# Redesigning a minibinder against a Sporosarcina DUF2508 protein

The target was a DUF2508 domain-containing protein from Sporosarcina newyorkensis, possibly just one domain of the full protein. Its binding site was a largely helical surface where hydrophobic side chains lay among charged ones. All structures and binding effects described here were computed, and none was measured.

Target sequence: MLFGKKNKLKKEYDDRLRDLMLEAKEDWERAREVESYINDYDEDVLTQRKMAECRYFYLFREAKIRNLGNG

Starting binder, 77 residues: NRIRRIKEEIKKMIEIARFLGSDHPEAVKGFAKRFKAVIASIGISKSLAKRILREIKEEDDDGDKDIIDELLRVLSS

The two are predicted to dock like this:
Amino acid sequence: MLFGKKNKLKKEYDDRLRDLMLEAKEDWERAREVESYINDYDEDVLTQRKMAECRYFYLFREAKIRNLGNG
Amino acid sequence: NRIRRIKEEIKKMIEIARFLGSDHPEAVKGFAKRFKAVIASIGISKSLAKRILREIKEEDDDGDKDIIDELLRVLSS
């Protein structure tokens, strides 16, 4: 892999991106699960879900754009 | 308590934006738009959101000040 220096950096970036996406998805799923257990409206639970959802969608869309741009 | 939790969530969003922006700078613009929308959707005031952002900026050791300034500008527009 001596001439694969660019590929190593891309792999490290893609590995970190995959980890961030998995973490964001798990956070979103956890927040949705907490929300599903609440019979009453809870402003903090709703806020947590909305913010986790925003992080996941932001990350997912930017990652998708990046993958399309890189081939 | 709620403010502290919101602050932590905003810090997570900034971390992701810095990661994506390090390779694709336009990702920061997309983040700023989504950030403004989520702040409106959770029902906190722009003034409170700006206060939280200034606190994060004062505590920042990760070089996120430019991202935070962009968020402050978007909330003020």

The target's Met51, Cys54, Arg55, Tyr58 and Leu59 formed the middle of the site. Its acidic Glu43 and Asp44 lay at one end, and Tyr13, Arg16, Leu17, Leu20, Glu62 and Arg66 lay toward the other. The binder covered this surface with its first two helices. In each round, a script made substitutions in the current lead, meaning the best design up to that point.

Round 1. S22F+I42R produced a large predicted loss. In the starting binder, Ser22 on helix 1 only grazed target Tyr13, while Ile42 on helix 2 rested against target Thr47, Lys50 and Met51. The variant could not be placed reliably on the target, so its contacts offered no explanation. The starting design remained the current lead.

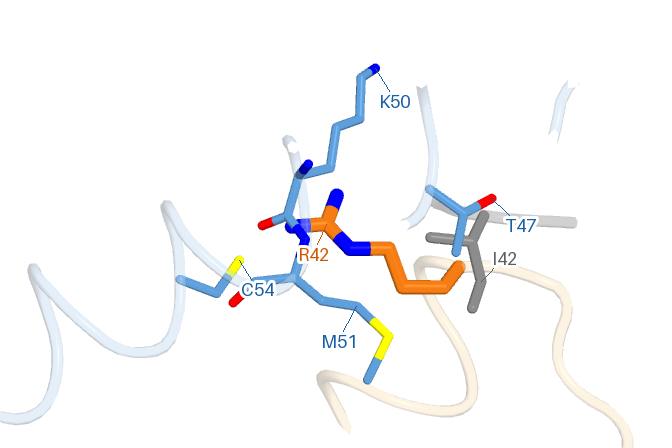
I42R is shown near target Thr47, Lys50, Met51 and Cys54, with the old side chain in gray, the new one in orange and target residues in blue. The close-ups each come from a single predicted structure, whose polar contacts are dashed; the text follows the consensus of the predictions, so the two can differ.

Round 2. L20I+A27R brought a predicted gain. On helix 1, binder Ile20 kept the leucine's contacts with target Tyr58 and Glu62 but let go of Leu59. On helix 2, Ala27 had touched target Glu62 and made a backbone hydrogen bond to Tyr58, whereas Arg27 formed a salt bridge with Glu62. Binder Lys12 also paired with target Asp27. Better charge matching plausibly helped, though neither substitution was tested alone. Both were carried forward.

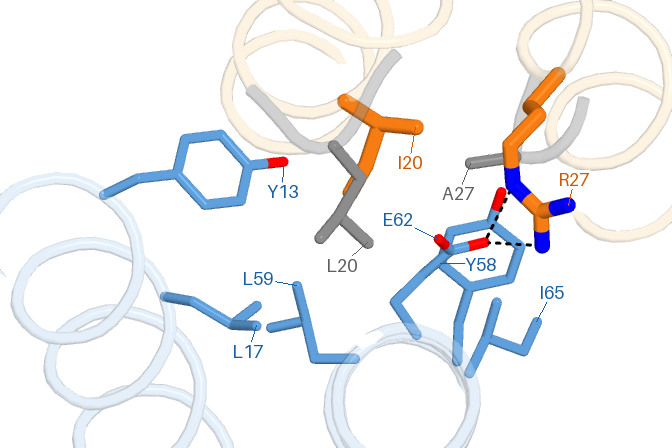
L20I and A27R are shown with target Tyr13, Leu17, Tyr58, Leu59, Glu62 and Ile65.

Round 3. With M13E+I42R, the predicted loss was large. Binder Met13, on helix 1, had lain against target Met51 and Arg55; glutamate gained a salt bridge to Arg55 but left Met51. Binder Arg42 touched the same residues as the isoleucine, which put a positive charge beside target Lys50. Salt bridges to target Arg16 and Arg66 also disappeared. Replacing hydrophobic contacts with charged groups may have cost more than the new pairing returned.

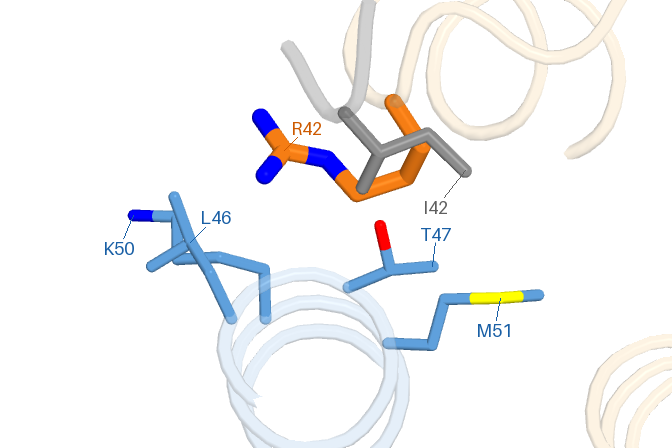
I42R is shown beside target Leu46, Thr47, Lys50 and Met51.

Round 4. I16V+R34F led to a predicted loss. Shortening binder Ile16 on helix 1 kept its contact with target Leu59 but removed the one with Arg55. On helix 2, Arg34 had leaned on target Tyr58, close to the like-charged Arg61, while Phe34 met Cys54 and Tyr58. Farther along, binder Val38 and Ile42 lost contacts, suggesting that helix 2 sat less snugly.

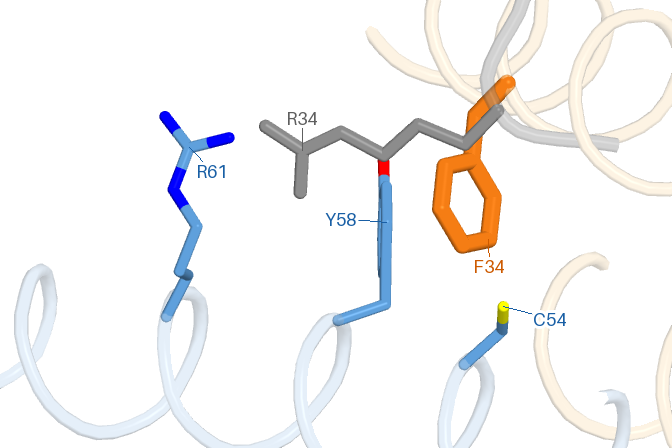
R34F is shown with target Cys54, Tyr58 and Arg61.

Round 5. M13D+R34F came out as a predicted loss. Binder Asp13 formed a salt bridge with target Arg55 but gave up the methionine's packing against Met51 and Arg55. Binder Phe34 again reached target Cys54 and Tyr58. As in round 3, an acid seemed a poor trade for methionine, although its share of the loss could not be separated.

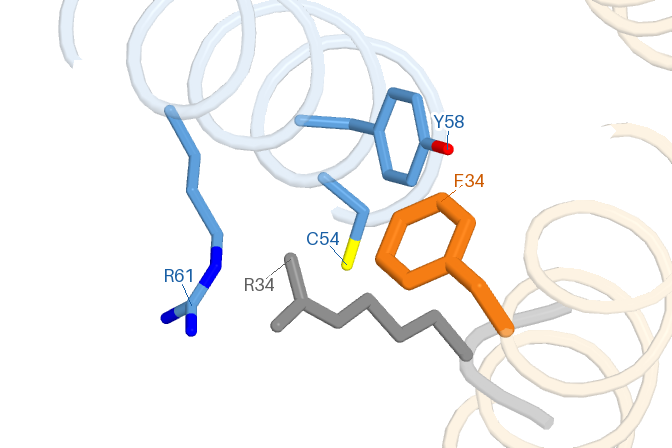
Target Cys54, Tyr58 and Arg61 are drawn around R34F.

Round 6. I10F+F31G yielded a predicted gain. Binder Ile10 on helix 1 had hardly reached target Met51, and the larger phenylalanine settled against it. Glycine at binder position 31 on helix 2 gave up nearly all of the old ring's contact with target Tyr58, while binder Met13 gained contacts with Cys54 and Tyr58. Aromatic rings pair well with methionine, and removing Phe31 may have made room for Met13, but the credit belonged to the pair. This design became the current lead.

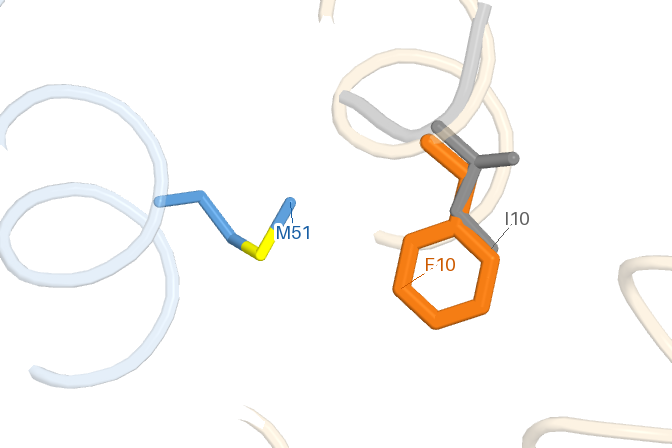
I10F is shown next to target Met51.

Round 7. The result of F19E+D23H was a predicted loss. Binder Phe19 on helix 1 had nestled among target Tyr13, Arg16, Leu17 and Leu20. Glutamate formed a salt bridge with Arg16 but lost Tyr13 and Leu17. Nearby, binder His23 stayed against target Tyr13 without the aspartate's salt bridge to Arg66. This largely hydrophobic patch probably suited a ring better than a charge.

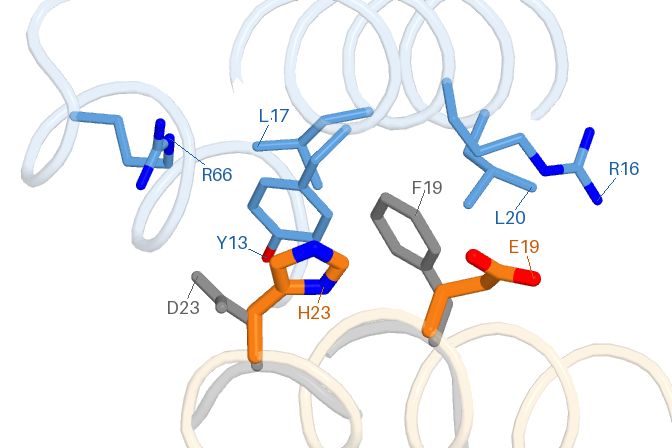
F19E and D23H are shown with target Tyr13, Arg16, Leu17, Leu20 and Arg66.

Round 8. V28L+R34F caused a large predicted loss. Binder Val28 on helix 2 had only brushed target Tyr58, and leucine made no consistent target contact. Binder Phe34 lay against target Cys54 and Tyr58, while binder Met13 lost Cys54, Phe35 lost Met51 and Arg27 lost a backbone hydrogen bond to Tyr58. These scattered changes hinted at a disturbed fit but did not clearly explain the size of the loss.

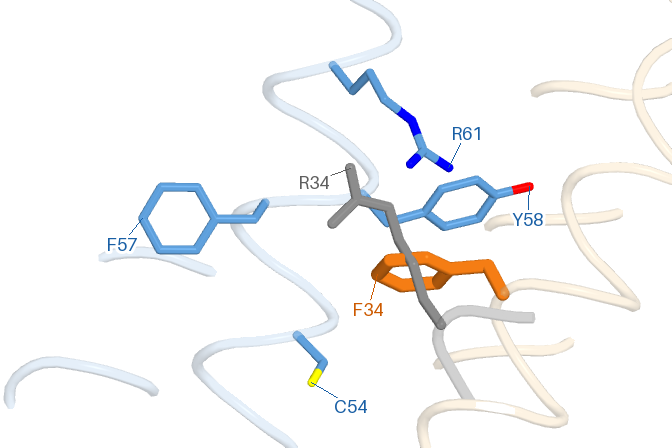
R34F is shown among target Cys54, Phe57, Tyr58 and Arg61.

Round 9. I16V+D23N left predicted binding essentially unchanged. This time binder Val16 preserved the isoleucine's contacts with target Arg55, Tyr58 and Leu59. Binder Asn23 still touched target Tyr13 but, being neutral, could not form the salt bridge to Arg66. Both the smaller hydrophobic side chain and the missing charge appeared tolerable here. The round 6 design stayed the current lead.

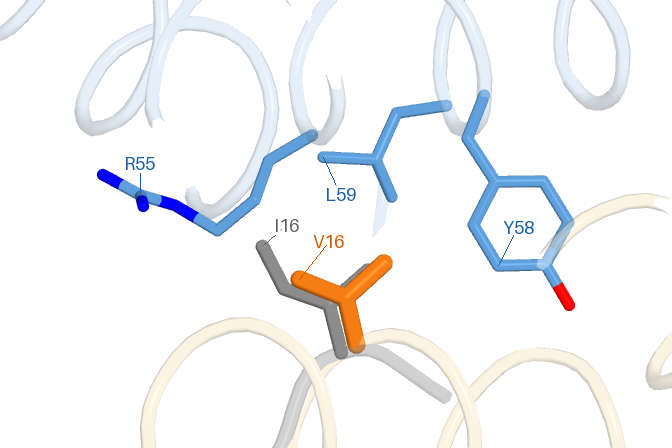
I16V is shown with target Arg55, Tyr58 and Leu59.

Round 10. For D23N+R34F, the outcome was a predicted loss. Binder Asn23 again kept target Tyr13 and dropped Arg66, and binder Phe34 rested against target Tyr58 and Arg61. The salt bridge between binder Glu15 and target Arg16 also went. Since D23N had been tolerated in round 9, R34F was the likelier cause, even though it removed a positive charge from beside Arg61.

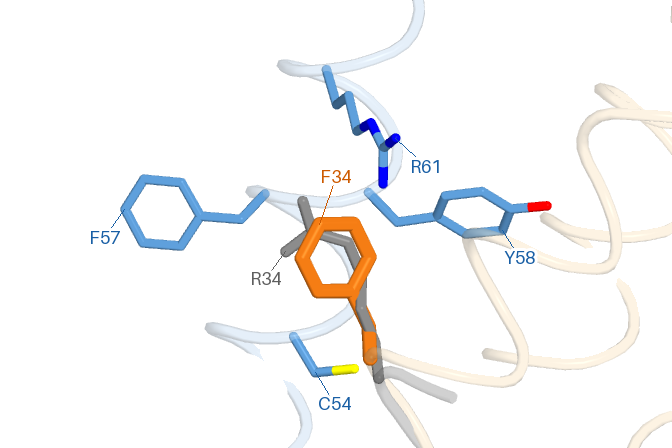
Target Cys54, Phe57, Tyr58 and Arg61 are drawn beside R34F.

Round 11. R5L+D23N made no appreciable difference to predicted binding. Binder Arg5, early in helix 1, had only skimmed target Gln48, whereas leucine fitted against Asp44, Thr47 and Gln48. Binder Arg2 gained hydrogen bonds to target Thr47 and the Glu43 backbone, and binder Asn23 once more lacked the salt bridge to target Arg66. The added contacts brought no net benefit, and neither substitution was kept.

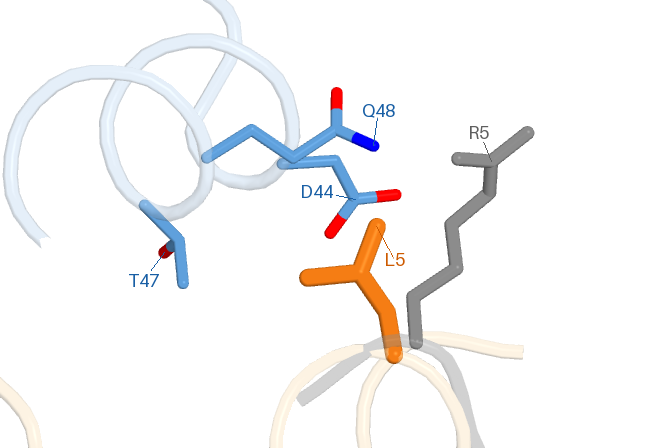
R5L is shown with target Asp44, Thr47 and Gln48.

Round 12. R5L+R34F registered a predicted loss. Binder Leu5 repeated its contacts from round 11, and Phe34 spread across target Phe57, Tyr58 and Arg61. Elsewhere, binder Glu15 parted from target Arg16 and binder Phe35 from target Met51. R5L had just been part of a neutral pair, so suspicion again fell on R34F, despite the ring's broader contact.

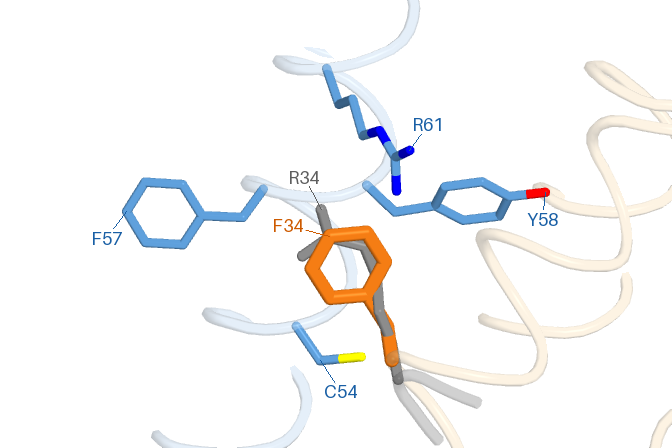
R34F appears alongside target Cys54, Phe57, Tyr58 and Arg61.

Round 13. K12Y+I20W resulted in a large predicted loss. Binder Lys12 on helix 1 had formed a salt bridge with target Asp27 and lain along Arg55, while binder Ile20 fitted against target Tyr58 and Glu62. No trustworthy bound arrangement emerged for the variant. Tyrosine could not have kept the salt bridge, and tryptophan may have been too bulky, but these explanations rested on chemistry alone.

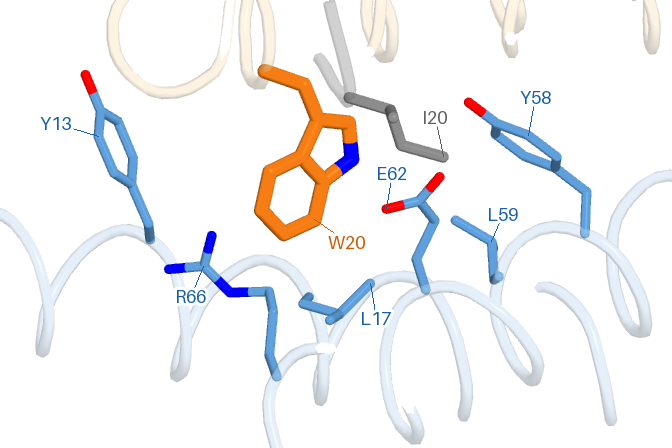
I20W is shown with target Tyr13, Leu17, Tyr58, Leu59, Glu62 and Arg66.

Round 14. R2N+R34I gave a predicted loss. Binder Arg2, at the start of helix 1, had lain against target Glu43 and Asp44, with a salt bridge to Glu43. The shorter, neutral asparagine scarcely reached either. Binder Ile34 kept target Tyr58 and added Cys54 and Phe57. The loss could have come from releasing the acidic end of the site, from another hydrophobic replacement of Arg34, or from both.

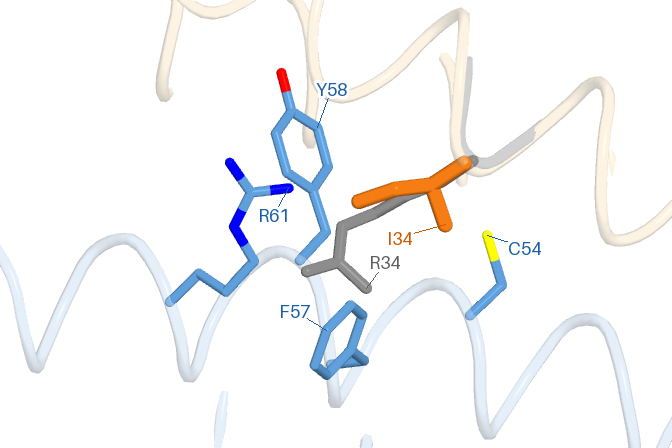
R34I is shown with target Cys54, Phe57, Tyr58 and Arg61.

Round 15. R34F+S77Q ended in a predicted loss. Position 77, in the binder's terminal loop, had no stable target contact as either serine or glutamine, so this came close to testing R34F alone. Binder Phe34 touched target Tyr58 and Arg61, and neighbouring binder Phe35 lost target Met51. The contacts did not reveal why arginine was preferred, though its flexible stem and water-friendly tip may have suited the position.

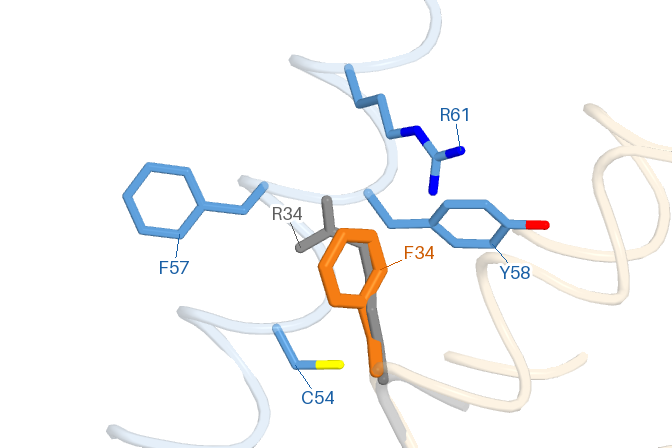
A close-up shows R34F with target Cys54, Phe57, Tyr58 and Arg61.

Round 16. A17S+I20F was followed by a large predicted loss. Binder Ser17 on helix 1, like the alanine, made only glancing contact with target Tyr58. Binder Phe20 added target Leu17 and Leu59 to the isoleucine's contacts, but binder Asp23 lost both Tyr13 and Arg66 on the target. The ring may have wedged this end of the helix away, which would fit the result with tryptophan, although neither aromatic residue was tried alone.

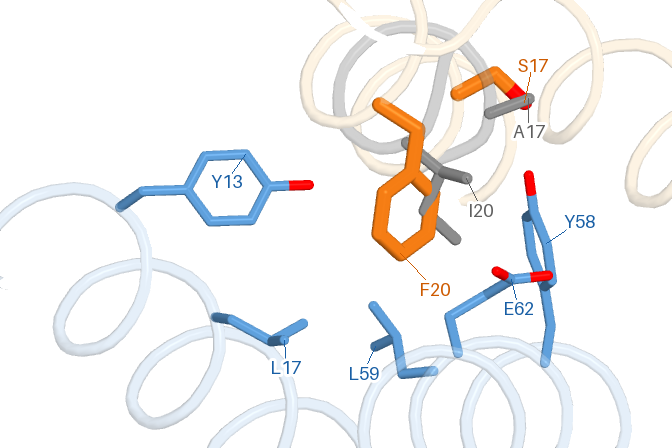
I20F and A17S are shown with target Tyr13, Leu17, Tyr58, Leu59 and Glu62.

Round 17. F19R+I42Y incurred a large predicted loss. Binder Phe19 had occupied the patch around target Tyr13 and Leu17, and binder Ile42 had sat against target Thr47 and Lys50. The variant's position on the target was too uncertain to assign new contacts. Arginine may have been repelled by target Arg16, and tyrosine may have crowded the opposite end of the interface.

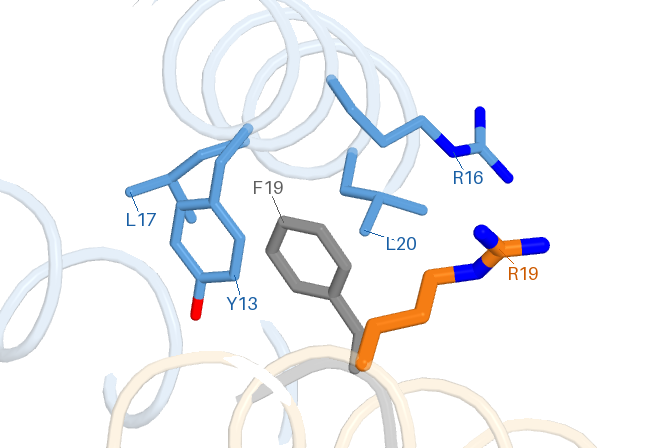
F19R is shown with target Tyr13, Arg16, Leu17 and Leu20, with the variant superimposed on the earlier design's pose.

Round 18. After R27S+F35L, predicted binding held about level. Binder Ser27 kept the backbone hydrogen bond to target Tyr58, replaced the salt bridge to Glu62 with a hydrogen bond and no longer reached Ile65. On the same helix, Leu35 contacted target Met51 as the phenylalanine had. Each replacement seemed to preserve enough of the old interaction, but neither was carried forward.

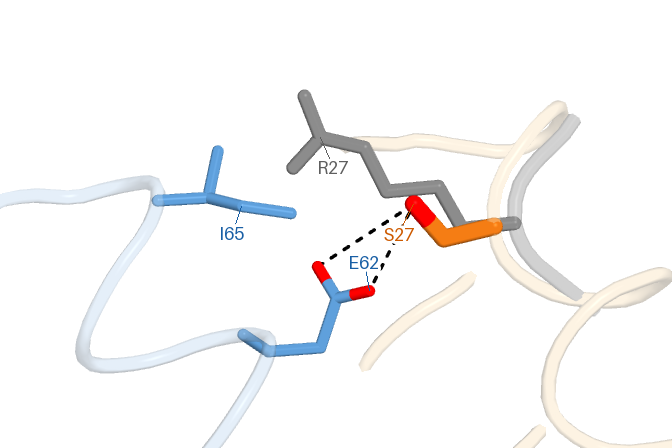
R27S is shown with target Glu62 and Ile65.

The best design overall came from round 6 and carried I10F+L20I+A27R+F31G. It showed a large predicted gain over the starting binder, and its interface was modelled with confidence.

Final binder: NRIRRIKEEFKKMIEIARFIGSDHPERVKGGAKRFKAVIASIGISKSLAKRILREIKEEDDDGDKDIIDELLRVLSS

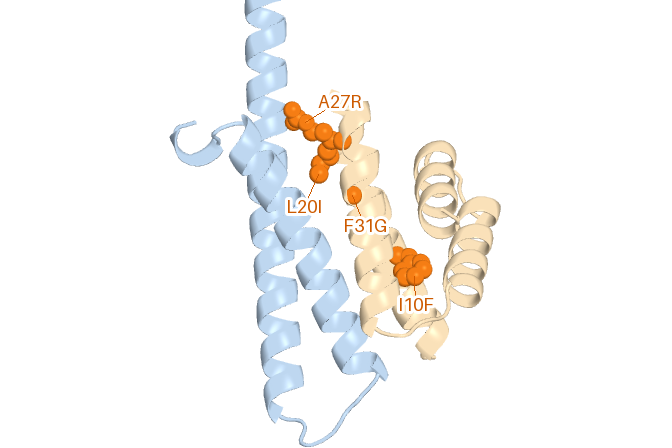
The whole final complex is shown with the target in pale blue, the binder in pale orange and the side chains that differ from the start as orange spheres.

Against this target, the predictions favored a hydrophobic core spread over two binder helices. Binder Phe10 and Phe35 covered target Met51, while binder Met13, Ile16 and Ile20 gathered around target Tyr58. Binder Val38 and Ile42 lay by target Lys50, and binder Phe19 filled the patch at target Tyr13 and Leu17. Phe10 was favored together with glycine at binder position 31, and valine at 16 and leucine at 35 appeared acceptable.

Around that core, the favored design matched charges: binder Arg2 with target Glu43, Glu9 with Arg55, Lys12 with Asp27, Glu15 with Arg16, Asp23 with Arg66 and Arg27 with Glu62. Neutral polar side chains seemed adequate at binder positions 23 and 27.

Because substitutions came in pairs, the warnings about single positions were inferences. The best supported was to keep binder Arg34, since every variant with a hydrophobic residue there showed a predicted loss. The predictions also disfavored designs with acids at binder position 13, either charge at 19, aromatic rings at 20, or arginine or tyrosine at 42.